# Fitting a minibinder to a phage protein

The target is a phage protein, or possibly one domain of it, with this sequence: MKNLEELKNRAIESGFKYAYGRFEEEVTPPHLIVTSPESDNFSADDKVFLKVNSLILELTTIKKDLEIENKIEENILYDVVWSKEETNIDDENVYNVSYFFEI

The site is a face of β-strands bordered by loops and a helical segment. Its surface mixes acidic side chains with threonines and hydrophobic residues.

The starting design is a 79-residue minibinder: GPPKVQKIAVPLAPYKEGGKTKYTYLRVFVNKEKKKLYVLISKKITDKEIKKQIRKWIKENIKKVLGNKYLDYEIEIIN

All structures and binding changes here are computed by a model, and none is measured. Each trial mutates the reference, meaning the best design so far, and is compared with it. Mutations are always in the binder, and target residues are always labelled as such.

## Trial 1

Problem: Do Q6E and V10H strengthen predicted binding?

Solution: No, predicted binding gets weaker, and the starting design remains the reference. Loop residue V10 rests against target T35, P37 and I56. Histidine gives up the proline contact and hydrogen-bonds to target T35 and E58, while binder K7 loses its own bond to that threonine. On the first strand, Q6 only grazes the target and E6 finds no steady partner. The new polar bonds apparently fail to repay the losses.

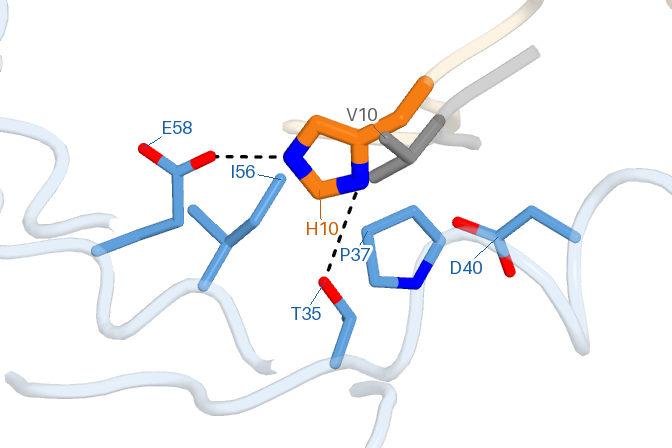
V10H beside target T35, P37, I56 and E58, with the old side chain gray, the new one orange and target residues blue. In every panel, a dashed line is a polar contact in that particular model; the text follows the consensus of the predictions, so the two can differ.

## Trial 2

Problem: State whether V5L with K43S is favourable or unfavourable for predicted binding.

Solution: Unfavourable in the model, so neither is kept. Both positions lie in loops. Leucine touches target E92 as valine does. S43 keeps the backbone hydrogen bond to target E85 and adds a side-chain one, but loses lysine's packing there and its bond to the backbone of target E86. Lysine's longer reach may be the more useful property.

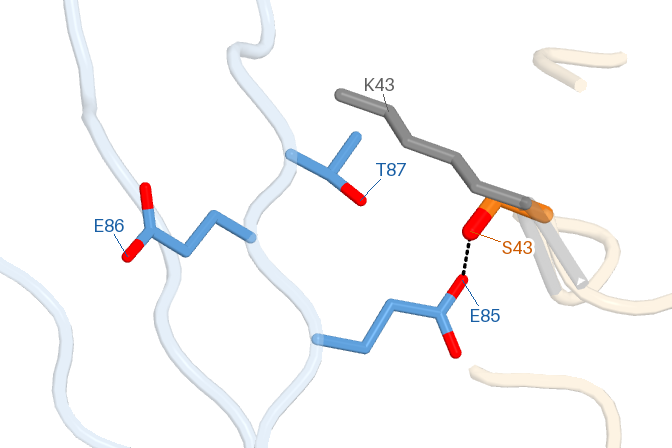
K43S near target E85, E86 and T87.

## Trial 3

Problem: Does V5K with L12F help or hurt?

Solution: It hurts predicted binding, and the reference stands. In the reference, V5 lies against target E92, while L12, on the second strand, only brushes target N41. Lysine might seem a natural partner for glutamate, but the variant cannot be placed reliably on the target, so contacts do not explain the result.

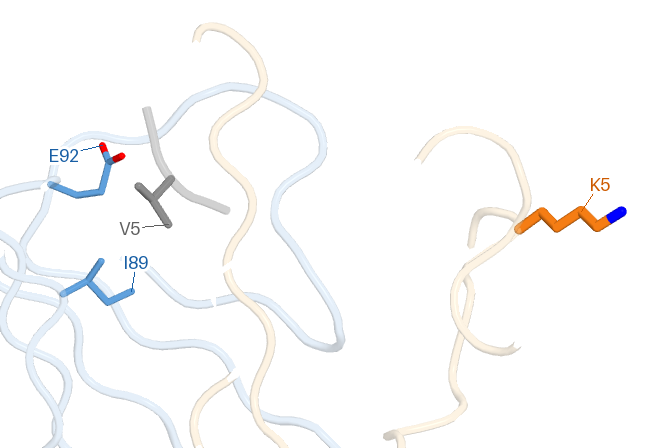
V5K overlaid on the reference pose, near target I89 and E92.

## Trial 4

Problem: Determine whether predicted binding rises after V10M and L40H.

Solution: No, predicted binding falls sharply, and both are discarded. V10 sits against target T35, P37 and I56, and L40, on the fourth strand, against target T87. A longer methionine or a more polar histidine could disturb these contacts, although the variant's position is too uncertain to tell.

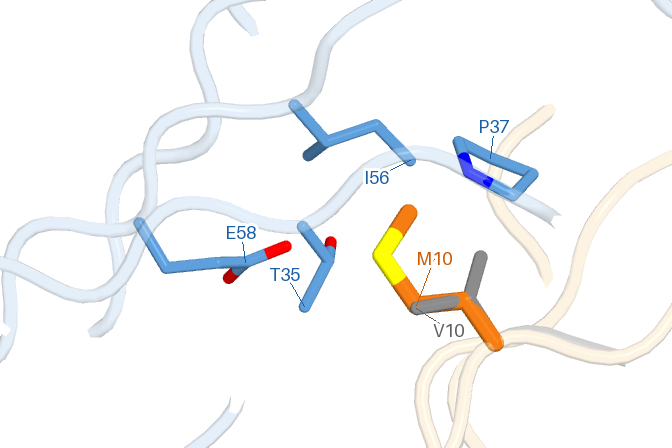
V10M overlaid on the reference pose, among target T35, P37, I56 and E58.

## Trial 5

Problem: Which direction does predicted binding move with K7R and S42Q?

Solution: Upward in the model, and this variant becomes the reference. On the first strand, arginine preserves lysine's salt bridge to target E58 and hydrogen bond to target T35. It also reaches target I33 and bonds to the backbone of target G21, as suits its broad, donor-rich guanidinium group. At loop position 42, glutamine trades serine's bond to target E85 for contact with target F100. Either change could outweigh the loss of the salt bridge between binder K4 and target E26.

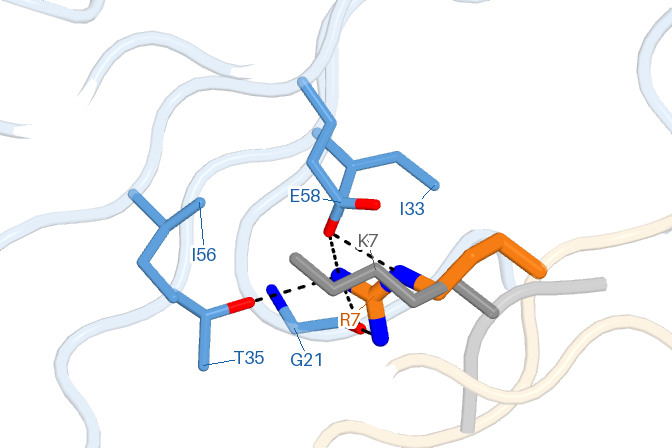
K7R with target G21, I33, T35 and E58.

## Trial 6

Problem: Do Q6D and R7Y strengthen predicted binding?

Solution: No, predicted binding gets much weaker, and both are dropped. Tyrosine still lies against target I33 and hydrogen-bonds to target E58, but it forfeits the salt bridge and the bonds to target G21 and T35. Q6, which in this reference touches target E26 and bonds to the backbone of target V27, becomes an aspartate with no lasting contact. Both mutations make the binder more negative, which probably suits this acidic surface poorly.

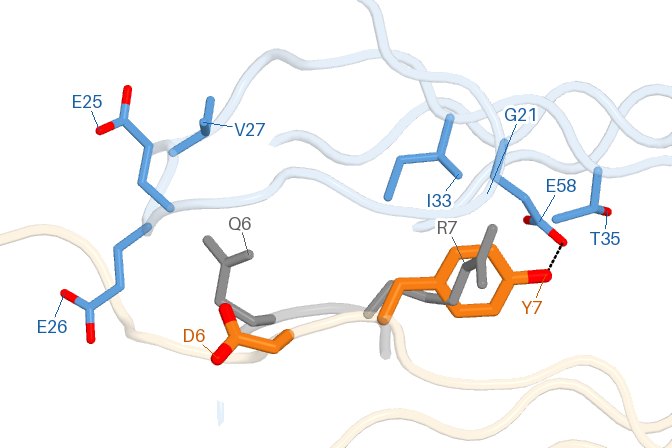
R7Y and Q6D near target G21, E26, V27, I33 and E58.

## Trial 7

Problem: State whether Y25L with R27Y is favourable or unfavourable.

Solution: Strongly unfavourable for predicted binding, so the reference is unchanged. Both sit on the third strand. L25 retains contact with target P37 and I56 but not target E38. Y27 still bonds to target S98, yet lacks arginine's salt bridge to target E85 and hydrogen bond to target N96. Removing a positive charge between glutamates is a plausible cause, though this pair cannot isolate it.

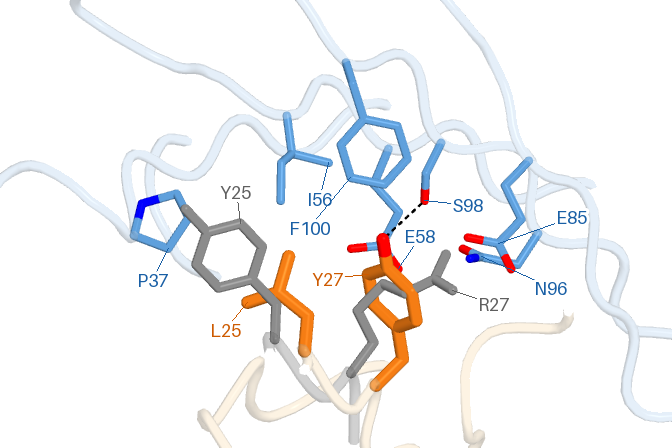
R27Y and Y25L with target P37, I56, E58, E85, N96 and S98.

## Trial 8

Problem: Does N31E with Y38K help or hurt?

Solution: It hurts predicted binding badly, and neither is kept. N31 and Y38, on the third and fourth strands, both hydrogen-bond to target E92, and the tyrosine also covers target I89. The variant has no dependable modelled placement. One inference is that E31 repels target E92 while K38 removes a useful aromatic surface.

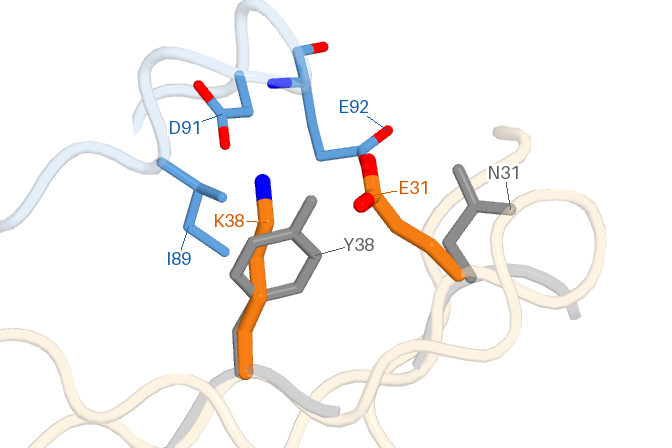
Y38K and N31E overlaid on the reference pose, beside target I89, D91 and E92.

## Trial 9

Problem: Determine whether predicted binding rises after R7N and V10L.

Solution: No, it falls steeply in the model, and the reference stays. Asparagine is neutral and probably too short to link target G21 and E58 as arginine does. Leucine adds bulk where V10 meets target T35 and P37. These explanations are tentative because the model settles on no convincing arrangement.

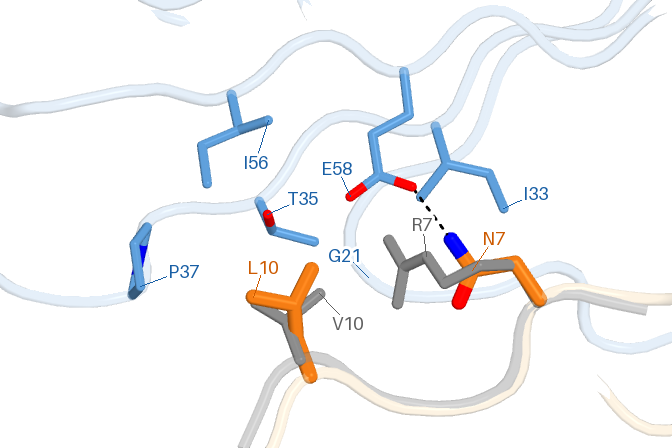
R7N and V10L near target G21, T35, P37 and E58.

## Trial 10

Problem: Which direction does predicted binding move with Y25Q and K36R?

Solution: Predicted binding moves upward, and both mutations enter the reference. Q25 leaves target E38 but stays against target P37 and I56, and its amide bonds to target T35 as binder R7 releases that residue. On the fourth strand, R36 maintains lysine's salt bridge to target D91. Elsewhere, binder L40 gains contact with target N96, binder K43 meets target E86, and the backbone of binder K44 bonds to target E85. The benefit may therefore be spread across the interface.

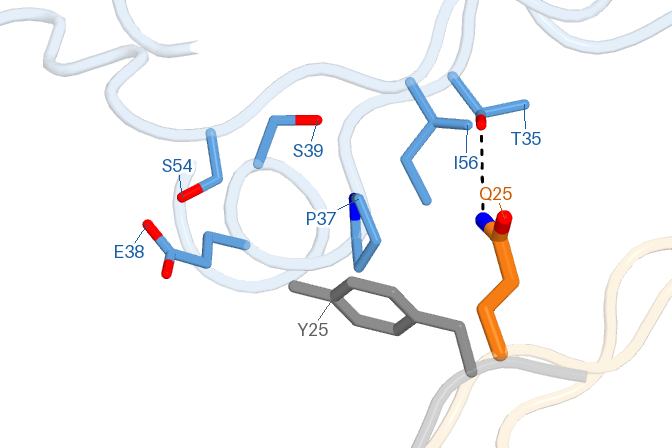
Y25Q with target T35, P37, E38 and I56.

## Trial 11

Problem: Do R7L and R27K strengthen predicted binding?

Solution: No, modelled binding gets far weaker, so both arginines remain. In the reference, each forms a salt bridge with target E58. Leucine cannot do that, and lysine keeps the charge with less reach and fewer hydrogen-bond donors. The variant's pose is unreliable, so which interactions survive is unknown.

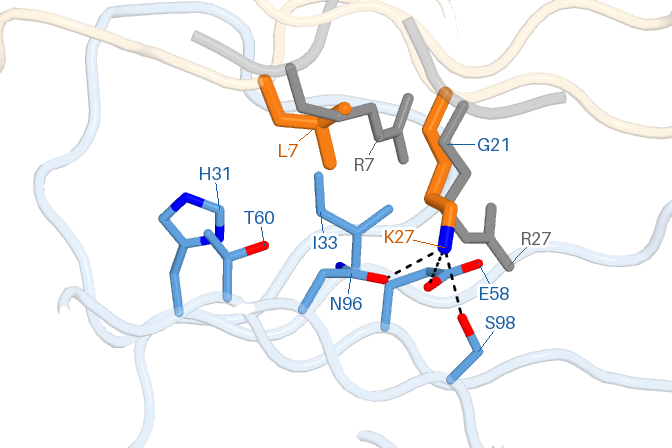
R27K and R7L around target G21, I33, E58, N96 and S98.

## Trial 12

Problem: State whether P3T with K34E is favourable or unfavourable.

Solution: Very unfavourable for computed binding, and both loop mutations are set aside. Replacing the rigid proline shifts contact from target V27 and T28 to target P29. E34 loses lysine's salt bridge to target E92, and the bridge from binder R36 to target D91 also disappears. Repulsion from this acidic pair is a likely contributor.

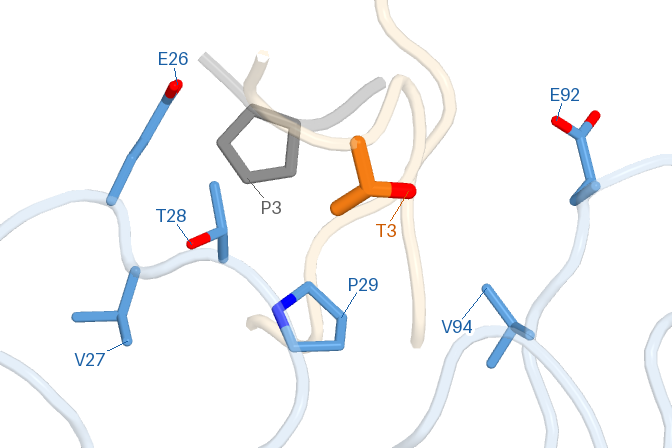
P3T beside target V27, T28 and P29.

## Trial 13

Problem: Does R7M with Q42S help or hurt?

Solution: It hurts predicted binding greatly, and the reference holds. Methionine still touches target I33 and E58, but supplies neither the salt bridge nor the bond to target G21. S42 regains its bond to target E85 while leaving target F100, and the backbone bond from binder K44 is lost. Both gains of trial 5 are undone together, so their shares remain unresolved.

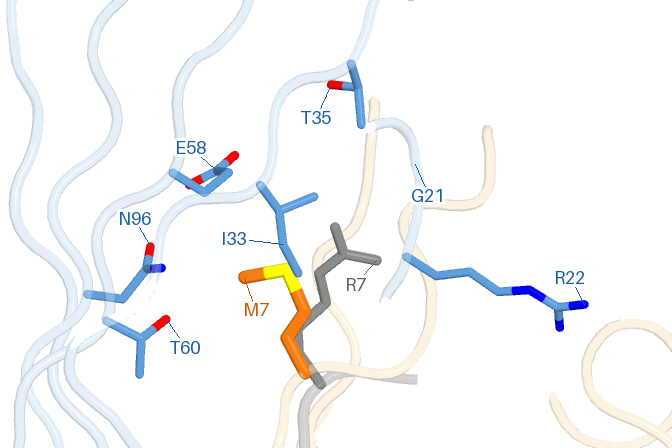
R7M among target G21, I33, T35 and E58.

## Trial 14

Problem: Determine whether predicted binding rises after Q42S and K43S.

Solution: No, predicted binding falls a long way, and neither is adopted. Both serines hydrogen-bond to target E85, but the loop no longer rests on target F100, E86 or T87. Binder R36 also loses its bridge to target D91. As in trial 2, a small hydroxyl side chain seems a poor substitute for a long one here.

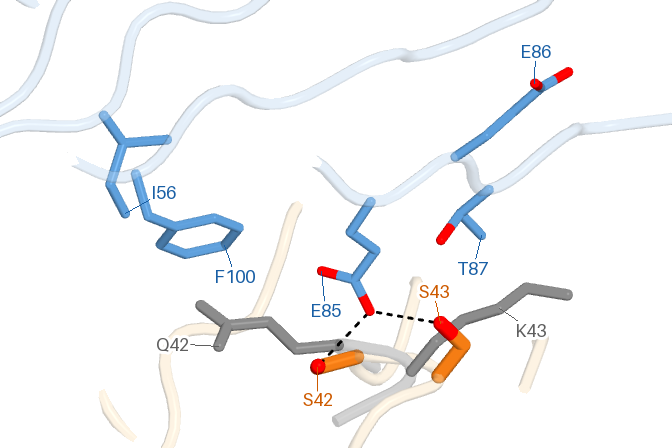
K43S and Q42S near target E85, E86, T87 and F100.

## Trial 15

Problem: Which direction does predicted binding move with K34H and Q42H?

Solution: Sharply downward in the model, leaving the reference in place. H42 keeps contact with target F100 and adds a bond to target E85. H34, shorter than lysine and mostly uncharged at neutral pH, scarcely reaches target E92. That missing salt bridge may matter, but so may the packing that binder R7 loses with target E58 and binder K43 with target E86.

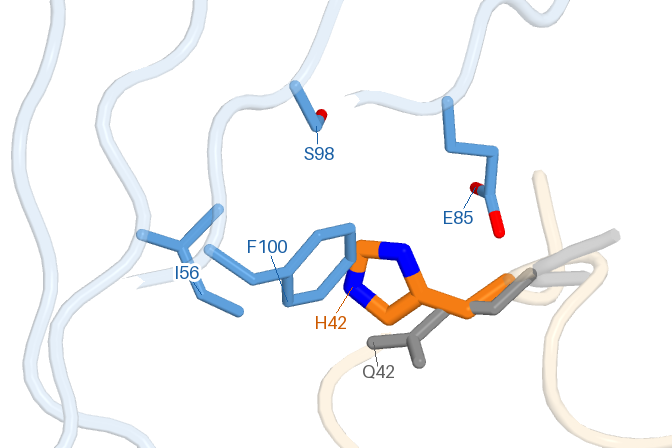
Q42H with target I56, E85, S98 and F100.

## Trial 16

Problem: Do R7L and E76Y strengthen predicted binding?

Solution: No, binding is predicted to be much weaker, and both are rejected. On the fifth strand, E76Y removes a negative charge near target D91, though the tyrosine makes little contact. L7 touches target E58 without a salt bridge and loses target G21 and I33. Any relief from repulsion appears too small to offset losing the arginine.

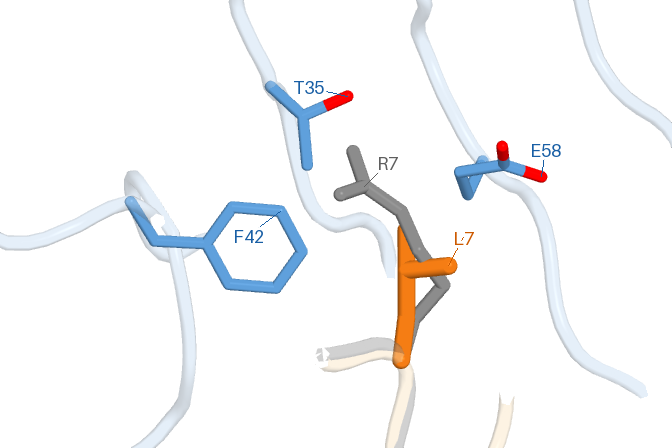
R7L near target T35, F42 and E58, with the reference binder overlaid on the variant's pose.

## Trial 17

Problem: State whether I41M with K44R is favourable or unfavourable.

Solution: Favourable for predicted binding, and both are carried forward. On the fourth strand, M41 only skims target T87, as isoleucine does. In the following loop, R44 keeps lysine's backbone bond to target E85 and its contact with target F100. These unchanged contacts do not explain the gain.

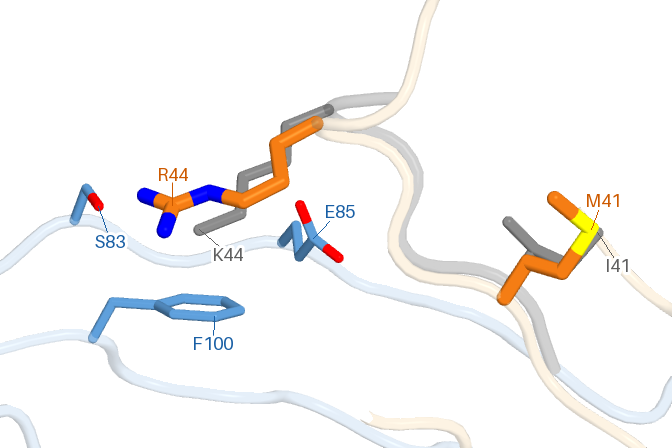
K44R and I41M with target S83, E85 and F100.

## What this target wants

The design from trial 17 is the best overall and is predicted to bind far better than the start. It carries K7R, Y25Q, K36R, I41M, S42Q and K44R.

Its sequence is: GPPKVQRIAVPLAPYKEGGKTKYTQLRVFVNKEKKRLYVLMQKRITDKEIKKQIRKWIKENIKKVLGNKYLDYEIEIIN

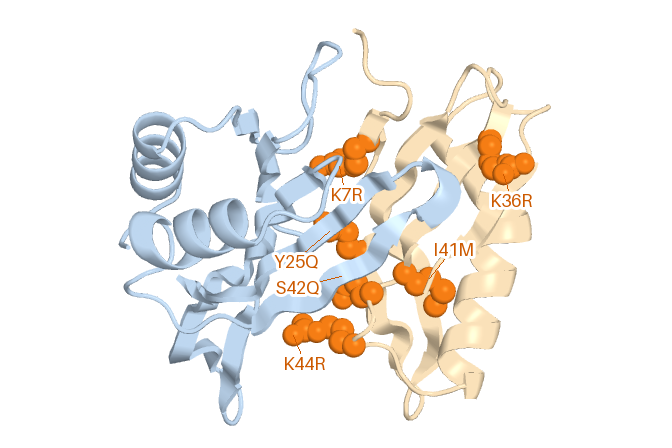
The final complex, with the target pale blue, the binder pale orange and side chains that differ from the start as orange spheres.

Every trial pairs mutations, so preferences at single positions are inferences. At the centre, the predictions favour arginines at binder positions 7 and 27. Both pair with target E58, while R7 also bonds to the backbone of target G21 and R27 to target N96 and S98. Nearby, glutamine at binder position 25 combines a bond to target T35 with nonpolar contact.

Binder F29, Y38, L40 and I78 form a hydrophobic cover over target I89. Beside it, target E92 is served by the hydrogen-bond donors of binder N31 and Y38 and the positive charge of binder K34. Binder R36 is retained, although its salt bridge is not among the final contacts. In the binder loop at positions 42 to 44, the predictions favour long polar or basic side chains that lie along target E85, E86 and F100 while the backbone bonds to target E85.

The predictions argue against neutral replacements for binder R7, R27 or K34, acidic residues facing target E92, and serines at binder positions 42 and 43. Larger residues at binder position 10 also appear only in variants with weaker predicted binding. An added hydrogen bond looks most useful when the surrounding packing and charge pairing survive.